# Reshaping a nanobody against a bacterial antitoxin domain

The target is a protein from Micrococcales that contains an antitoxin Xre/MbcA/ParS-like toxin-binding domain. Its site combines helices and loops, and takes in a hydrophobic patch, several acidic side chains and the C-terminal tail.

Target sequence: MDSTTFVQVMQEIGTAGLSQTEVARAVGASPRTVQTWAAGSNQPRGVRAQRLLDVRLMVQKLGDIYTAEGIRIWLHSRNEHLGLTRPIDRLSQGDVDEVLREVESLHGGW

Starting nanobody (VHH): DVQLQESGGGLVQAGGSLRLSCAASGSISSLDLMGWWRQAPGKEREFVARIRRDGKTKLADSVKGRFTISIDSAENTLALQMNRLKPEDTAVYYCFAIDVNRYWGQGTQVTVSS

Structure prediction before any mutation:
């Protein structure tokens, strides 16, 4: 995947309502680093690239349920199925698979 | 904690219509999504229809053009209008809602005779 593809990924995530600051928190990068991905002057690698693609999948599925503001509220609210932790914090800790499983459970296949 | 209660199920001839309602214990306006699932005997539960807070709807392909989902804000209820019913629509219909949490009703039986 090249830097042009990650620009499109960043555009999709932004359209879903996440700020670059929220993306940075979710992938474990600085906001300035995320800005370079959005501009296409750099690209994520390794774990950060994987996390960014997982964030895209997450917002795609959440967008079937929530508005953009609803997605932001969900990310910042304590979640019973995540042990009363916030999804945004779990993402920043690398617990992406667990957050995606919760999102898939909410989605219900619709 | 939101409680959901379905009503309006019953026995109807093929080609007929039924209207299901789902009452919520709290304001429906505080929910992000409401919808309907159904489960026929011996089958897995399947998606029927949902409506988002912003009014956007989605229906399963098997019911498109026959079923309509809506919210009655004045009555604080979710509705499912089911037209041109077929025997394969026979199932228990469950109301479903999401805010940060998930909620399910107890279900209402719909039986469509041929």
């Amino acid at each position: 995947m090249d830097s042009t593809t990650f620009v499109q990924v960043m555009q999709e995530i932004g359209t879903a309502g996440l700020s670059q600051t929220e993306v940075a928190r979710a992938v474990g990068a600085s906001p300035r680093t995320v800005q370079t991905w959005a501009a296409g002057s750099n690209q994520p690698r390794g774990v950060r690239a994987q996390r960014l693609l997982d964030v895209r999948l997450m917002v795609q599925k959440l967008g079937d349920i929530y508005t953009a503001e609803g997605i932001r509220i969900w990310l910042h609210s304590r979640n019973e199925h995540l042990g009363l932790t916030r999804p945004i914090d779990r993402l920043s800790q690398g617990d992406v698979d667990e957050v995606l499983r919760e999102v898939e459970s909410l989605h219900g296949g619709w | 904690d939101v409680q959901l209660q379905e009503s309006g199920g019953g026995l109807v001839q093929a080609g007929g219509s039924l209207r299901l309602s789902c009452a919520a214990s709290g304001s429906i306006s505080s929910l992000d999504l409401m919808g309907w699932w159904r489960q026929a005997p011996g089958k897995e539960r399947e998606f029927v229809a949902r409506i988002r807070r912003d009014g956007k709807t989605k229906l399963a392909d098997s019911v498109k053009g026959r079923f309509t989902i809506s919210i009655d804000s004045a009555e604080n209820t979710l509705a499912l209008q089911m037209n041109r019913l077929k025997p394969e629509d026979t199932a228990v219909y469950y109301c479903f809602a999401i805010d940060v949490n998930r909620y399910w009703g107890q279900g209402t039986q719909v039986t469509v005779s041929s």

All structures and binding effects described here come from computation, and none has been measured. Each mutant is built on the template, the best design so far, and compared with it. Numbering runs sequentially along each chain rather than following an antibody scheme, and residues belong to the nanobody unless marked as the target's.

## The hydrophobic patch and the C-terminal helix

The first mutant pairs L33N in CDR1 with I98L in CDR3. Both original residues rest against target I65 and W110, and I98 also meets target Y66. Predicted binding is essentially unchanged, so the template stays. N33 hydrogen-bonds to the backbone of target I65, while L98 lies against target Y66 and L106. Neither reaches target W110, so the new bond may simply offset lost packing.

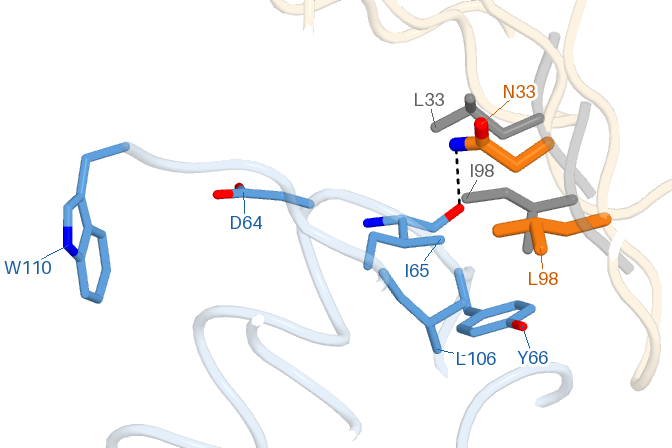
L33N and I98L near target I65, Y66, L106 and W110, with old side chains in gray, new ones in orange and target residues in blue. Throughout, dashed lines are the polar contacts of just the one model drawn; the text follows the consensus of the predictions, so the two can differ.

R102K changes a CDR3 arginine that forms a salt bridge with target E102, hydrogen-bonds to target H81 and S105, and leans on target S105 and L106. The mutation is predicted to boost binding and enters the template. K102 gives up the salt bridge and bonds to the backbone of target S105 and L106. Its compact ammonium group probably suits the carbonyl oxygens exposed where this helix ends.

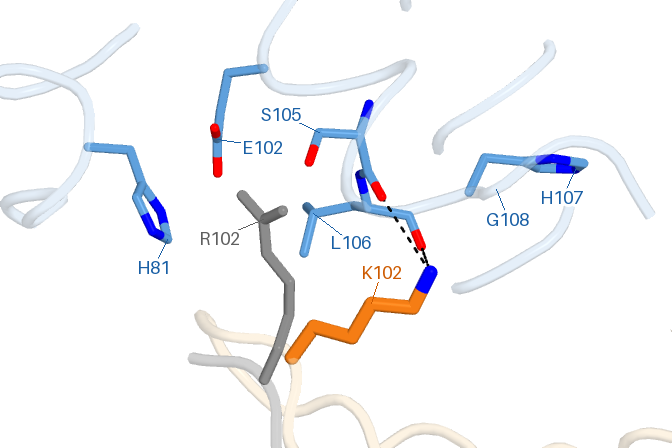
R102K among target H81, E102, S105 and L106.

L33T and I98R replace side chains that both contact target I65 and W110, with I98 also reaching target Y66 and L106. This mutant is far inferior by the score and is dropped. It cannot be placed reliably on the target, though a charged arginine would plausibly be costly in so nonpolar a patch.

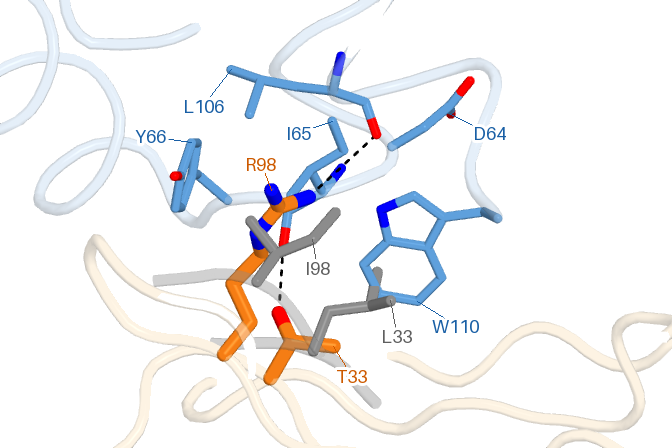
L33T and I98R with target I65, Y66, L106 and W110.

## The surface around target Y66 and W74

D32P, R53S and V100L come together. In the template, D32 touches target Y66, R53 in CDR2 has no lasting partner, and V100 touches target W74. The set is expected to enhance affinity and is carried forward. P32 stays against target Y66, S53 remains free, and L100 contacts target W74 and S77 while its backbone bonds to that tryptophan. The added bond or a stiffer CDR1 could contribute, but the effects cannot be separated.

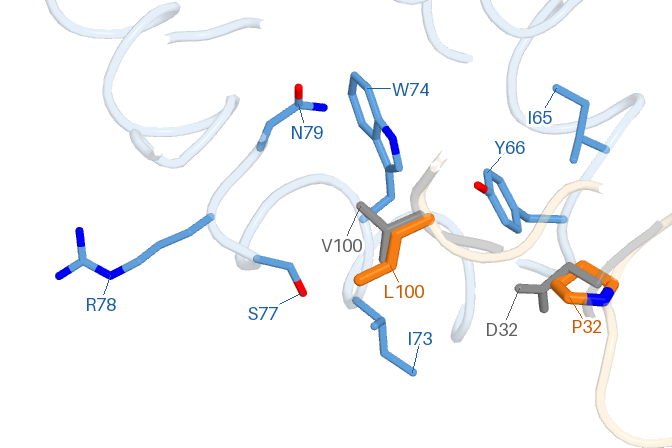
D32P and V100L beside target Y66, W74 and S77.

F96Y alters a ring that lies against target W110, while L100V restores valine beside target W74 and S77. The pair is superior by the score and becomes the template. Y96 has no stable target contact, whereas V100 keeps the leucine's interactions and adds target N79. Framework W37 and R45 now engage target G109, as L33 and F47 leave target W110. A better seating of the tail may explain the gain, which cannot be assigned to either mutation alone.

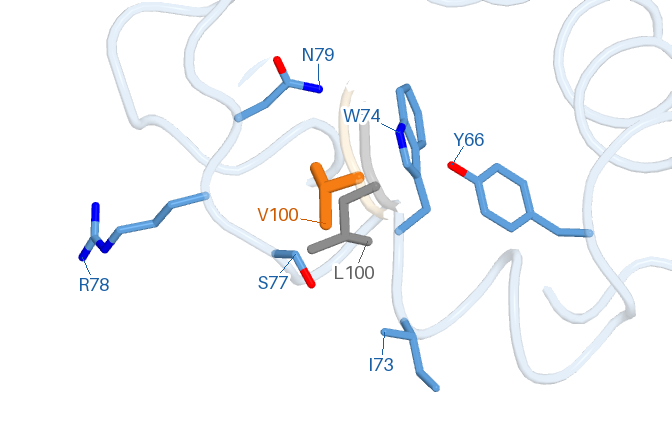
L100V next to target W74, S77 and N79.

L33I and I98L exchange isomers at two positions touching target I65, with I98 also against target L106. The exchange is expected to hurt badly, and the template is retained. No dependable bound structure emerges. Since size and hydrophobicity are conserved, side-chain branching may matter here.

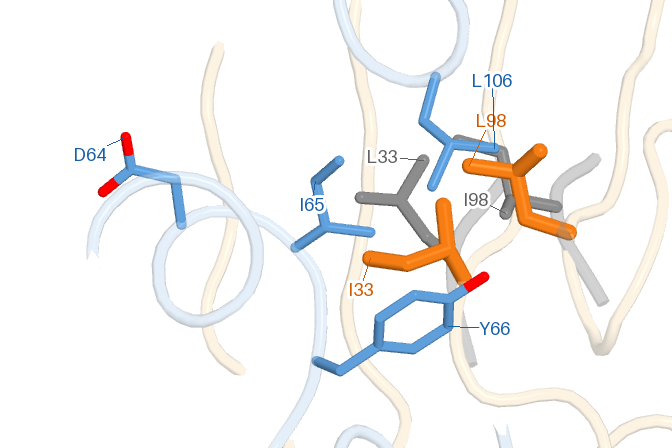
L33I and I98L around target I65, Y66 and L106.

## CDR3, CDR2 and the acidic edges of the site

The next mutant combines R50Q, D99G and N101D. R50 in CDR2 grazes target D64, the D99 backbone bonds to target Y66, and N101 hydrogen-bonds to target N79, E102 and the E80 backbone. The combination is predicted to diminish binding and is set aside. Q50 and G99 preserve the old contacts, but D101 loses the asparagine's bonds and sits close to target E80 and E102. Repulsion between carboxylates is the likeliest cause.

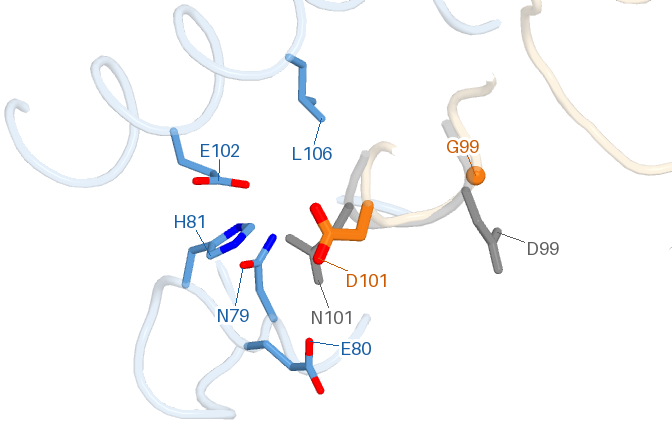
D99G and N101D, with target N79, E80 and E102.

I98L, N101S and K102R all fall in CDR3. I98 contacts target I65 and L106, N101 bonds to target N79, E80 and E102, and K102 by now bonds to the backbone of target S105, L106, G108 and W110. The trio is expected to reduce affinity sharply and is not kept. Its placement is uncertain, so contacts offer no explanation, although it does undo the favorable R102K.

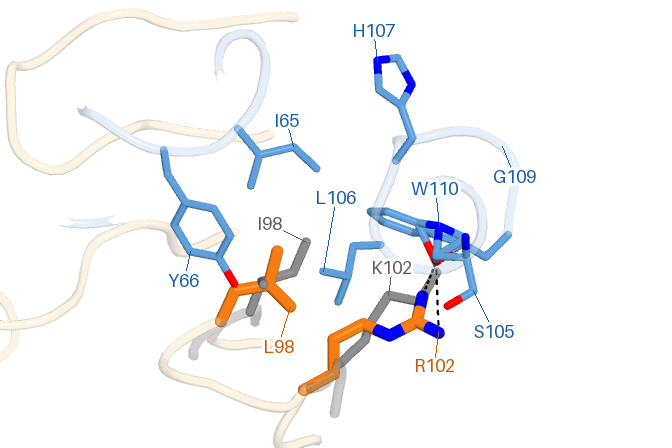
I98L and K102R with target I65, S105, L106 and W110.

R52K is paired with Y103K. R52 in CDR2 bonds to the backbone of target G63 and lies along target I65, while Y103 has no consistent contact. The mutant is inferior by the score, leaving the template in place. K52 bonds to the backbone of target D64 instead, and K103 gains a salt bridge with target E80. That bridge apparently fails to make up for the arginine's bonding and packing.

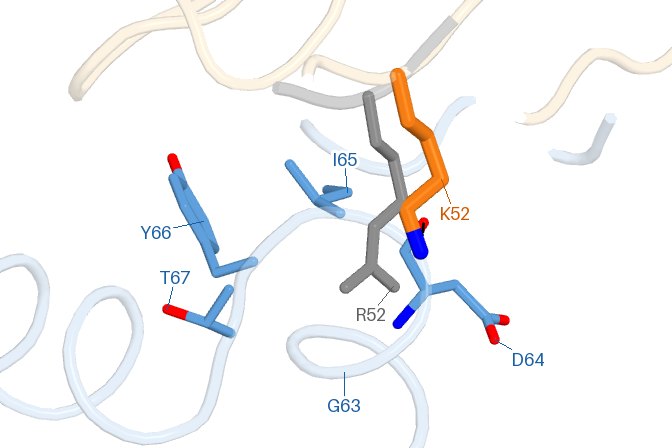
R52K beside target G63, D64 and I65.

L33N and N101F replace the leucine on target I65 and the asparagine bonded to target N79, E80 and E102. They are predicted to diminish binding greatly and are discarded. N33 again bonds to the backbone of target I65, while F101 lies against target N79, E80 and H81. A phenyl ring cannot replace the amide's hydrogen bonds, which makes it the stronger suspect.

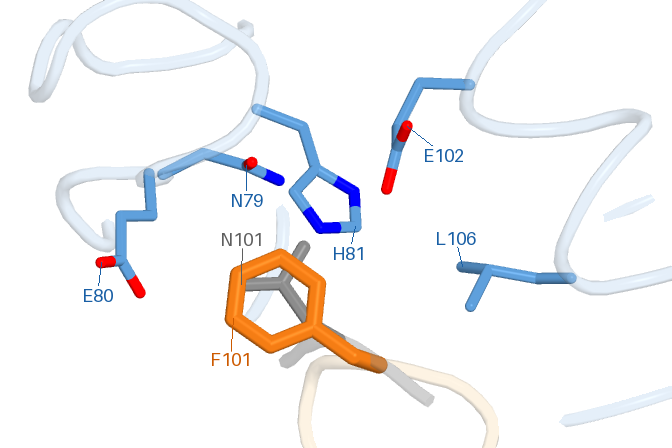
N101F among target N79, E80, H81 and E102.

N101D returns with Y103R, changing that same asparagine and a tyrosine with no steady partner. The pair is expected to hurt, and neither is adopted. D101 bonds to target H81 but again faces target E80 and E102, and R103 finds no lasting contact. V100 also slips off target W74 and N79, suggesting that the charge conflict disturbs its neighbor.

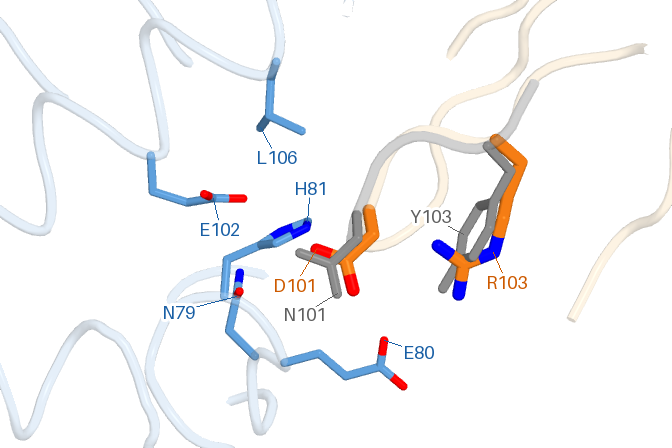
N101D and Y103R with target E80, H81 and E102.

## CDR2 and the stretch from target G63 to T67

R50F and R52N remove two arginines, one brushing target D64 and the other engaging target G63 and I65. By the score this mutant is far inferior, and the template stands. F50 only skims target D64, and N52 scarcely reaches target I65. Asparagine is probably too short to keep the backbone bond, and the loss of positive charge may add to the cost.

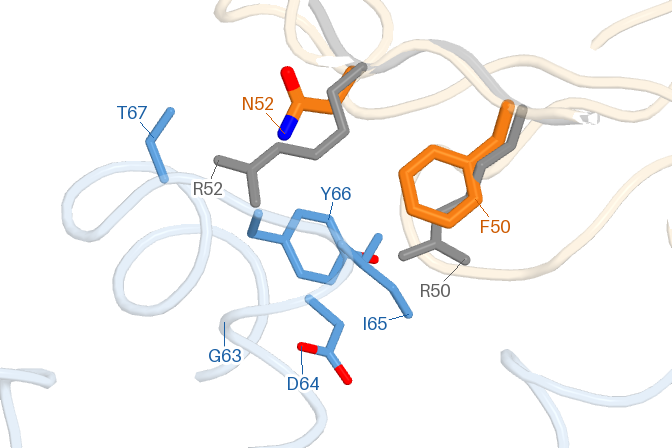
R50F and R52N near target G63, D64 and I65.

R50L changes only the arginine in marginal contact with target D64. It is expected to reduce affinity, so R50 stays. The loss comes even though L50 gains packing against target W110. Direct contacts explain this poorly, but longer-range attraction between arginine and the acidic target surface may matter.

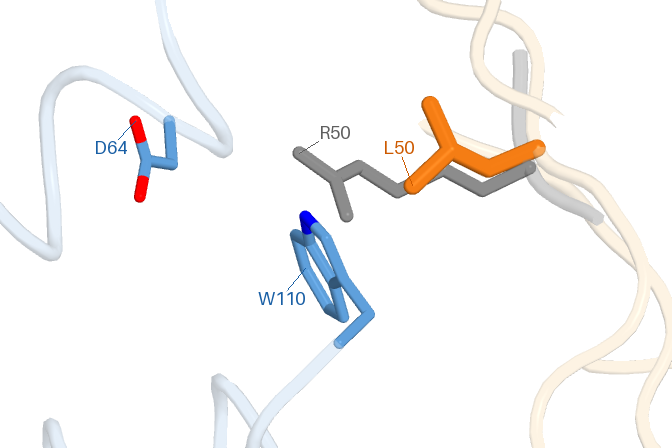
R50L with target D64 and W110.

R50G, D54F and V100P arrive together. R50 and D54 lightly touch target D64 and T67 respectively, while V100 sits against target W74, S77 and N79 and bonds to the tryptophan through its backbone. The set is expected to hurt severely and is dropped. The model settles on no trustworthy arrangement. Proline could distort the CDR3 backbone, compounding the loss of R50.

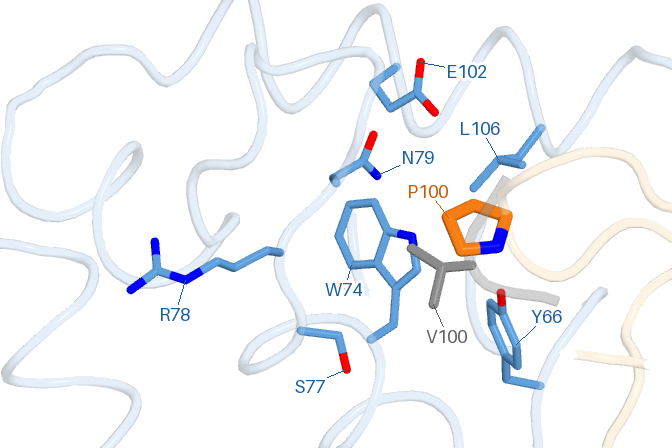
V100P near target W74, S77 and N79.

## CDR1 and its neighbors around target I65

L31F, L33S and V100L alter, in turn, a leucine with no stable contact, the leucine on target I65 and the valine on target W74, S77 and N79. They are predicted to diminish binding and are not retained. F31 stays unengaged and S33 still touches target I65. L100 lacks the backbone bond to target W74, and N101 loses its bonds to target N79 and E80. A shifted CDR3 may be responsible, though L100 made that backbone bond in an earlier template.

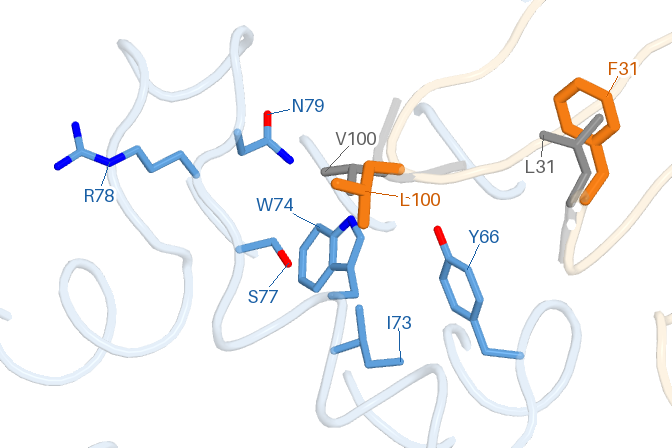
L31F and V100L, with target Y66, W74, S77 and N79.

I98L and K102N replace the isoleucine against target I65 and L106 and the lysine that grips the target's helix end and tail. The mutant is much inferior by the score and is set aside. Its contacts cannot be read with confidence, but a short, neutral asparagine seems unlikely to reach the same carbonyls as lysine.

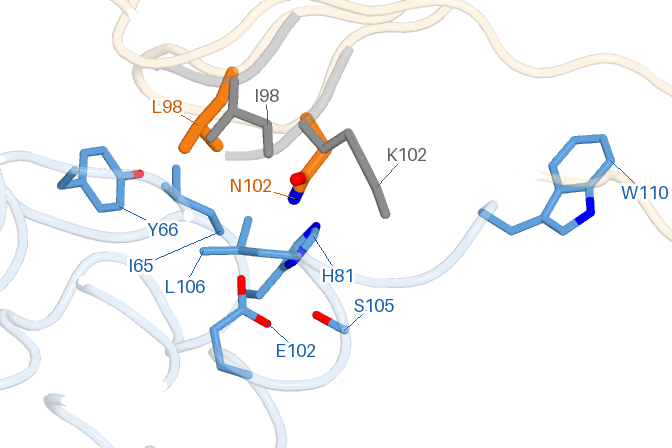
I98L and K102N laid onto the template's pose, with target I65, S105, L106 and W110.

L33V, R50S and R52T shorten three side chains: L33 on target I65, R50 at the fringe of target D64, and R52 on target G63 and I65. This is expected to reduce affinity greatly, so the template is unchanged. No reliable complex is predicted. The smaller residues may lack both the reach and the charge that this stretch favors.

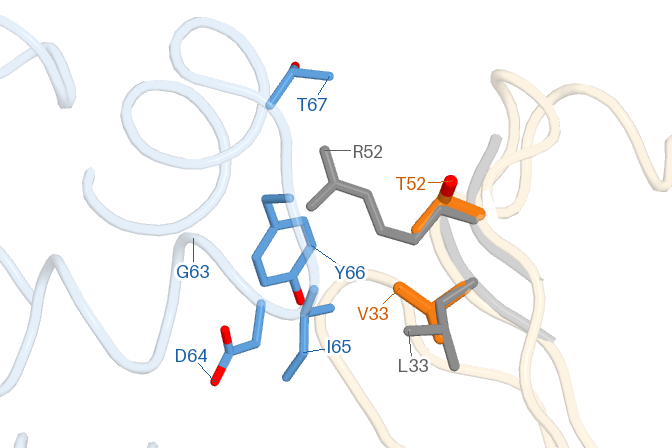
L33V and R52T overlaid on the template's pose, beside target G63, D64 and I65.

L33V also appears with N101R, changing the contact with target I65 and the amide bonded to target N79, E80 and E102. The pair is predicted to diminish binding steeply and is discarded. V33 still touches target I65, and R101 forms a salt bridge with target E80. However, the asparagine's bonds vanish, as does V100's packing on target W74 and N79. Fit at position 101 seems to count for more than complementary charge.

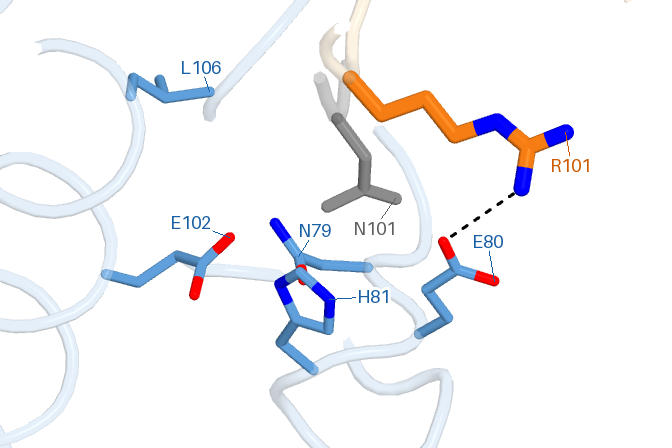
N101R beside target N79, E80 and E102.

L33R alone replaces the leucine resting on target I65. It is expected to hurt greatly, and leucine is kept. The mutant has no well-defined binding geometry, plausibly because a long, charged side chain is hard to accommodate against the hydrophobic patch.

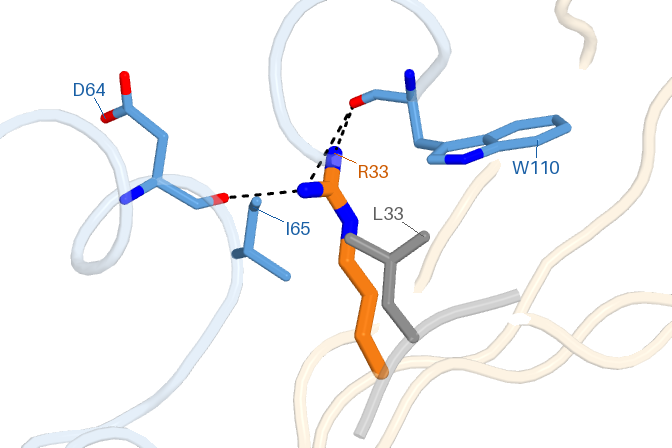
L33R with target D64, I65 and W110.

## The interface as a whole

The best design is the template formed by F96Y and L100V. It differs from the start by D32P, R53S, F96Y and R102K, with position 100 back at valine. It is far superior to the starting nanobody by the score, and its interface is predicted with confidence.

Final sequence: DVQLQESGGGLVQAGGSLRLSCAASGSISSLPLMGWWRQAPGKEREFVARIRSDGKTKLADSVKGRFTISIDSAENTLALQMNRLKPEDTAVYYCYAIDVNKYWGQGTQVTVSS

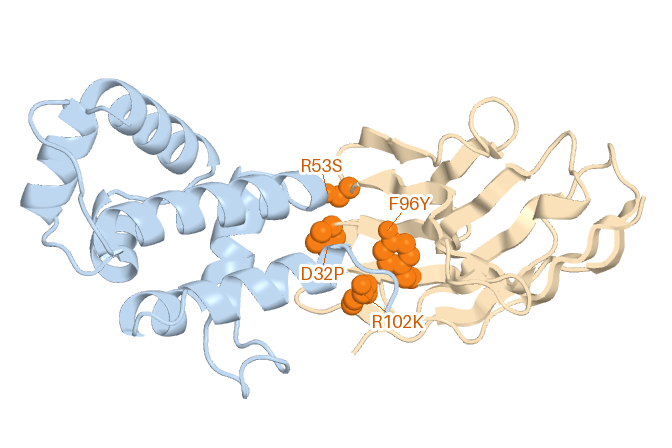
The whole final complex, with the target in pale blue, the nanobody in pale orange and side chains that differ from the start as orange spheres.

The predictions favor a binder that hydrogen-bonds to this target's exposed backbone. The clearest case is lysine at 102, supported by a single mutation, which engages the helix end and tail while framework W37, R45 and W104 flank that tail. Arginine at 52 appears to play a similar part at target G63, and arginine is preferred at 50 despite little direct contact.

At the hydrophobic patch, the favored design sets aliphatic L33 and I98 against target I65, with I98 also on target L106 and P32 on target Y66. Along CDR3, it keeps backbone bonds from positions 99 and 100 to target Y66 and W74, and a small neutral amide at 101 among target N79, E80 and E102. Most of these preferences rest on combined mutations and are correspondingly less certain.

The predictions argue against arginine in the hydrophobic patch, acidic or bulky residues at 101, and shorter replacements for R50 and R52. They also discourage trading well-placed hydrogen bonds for a new salt bridge.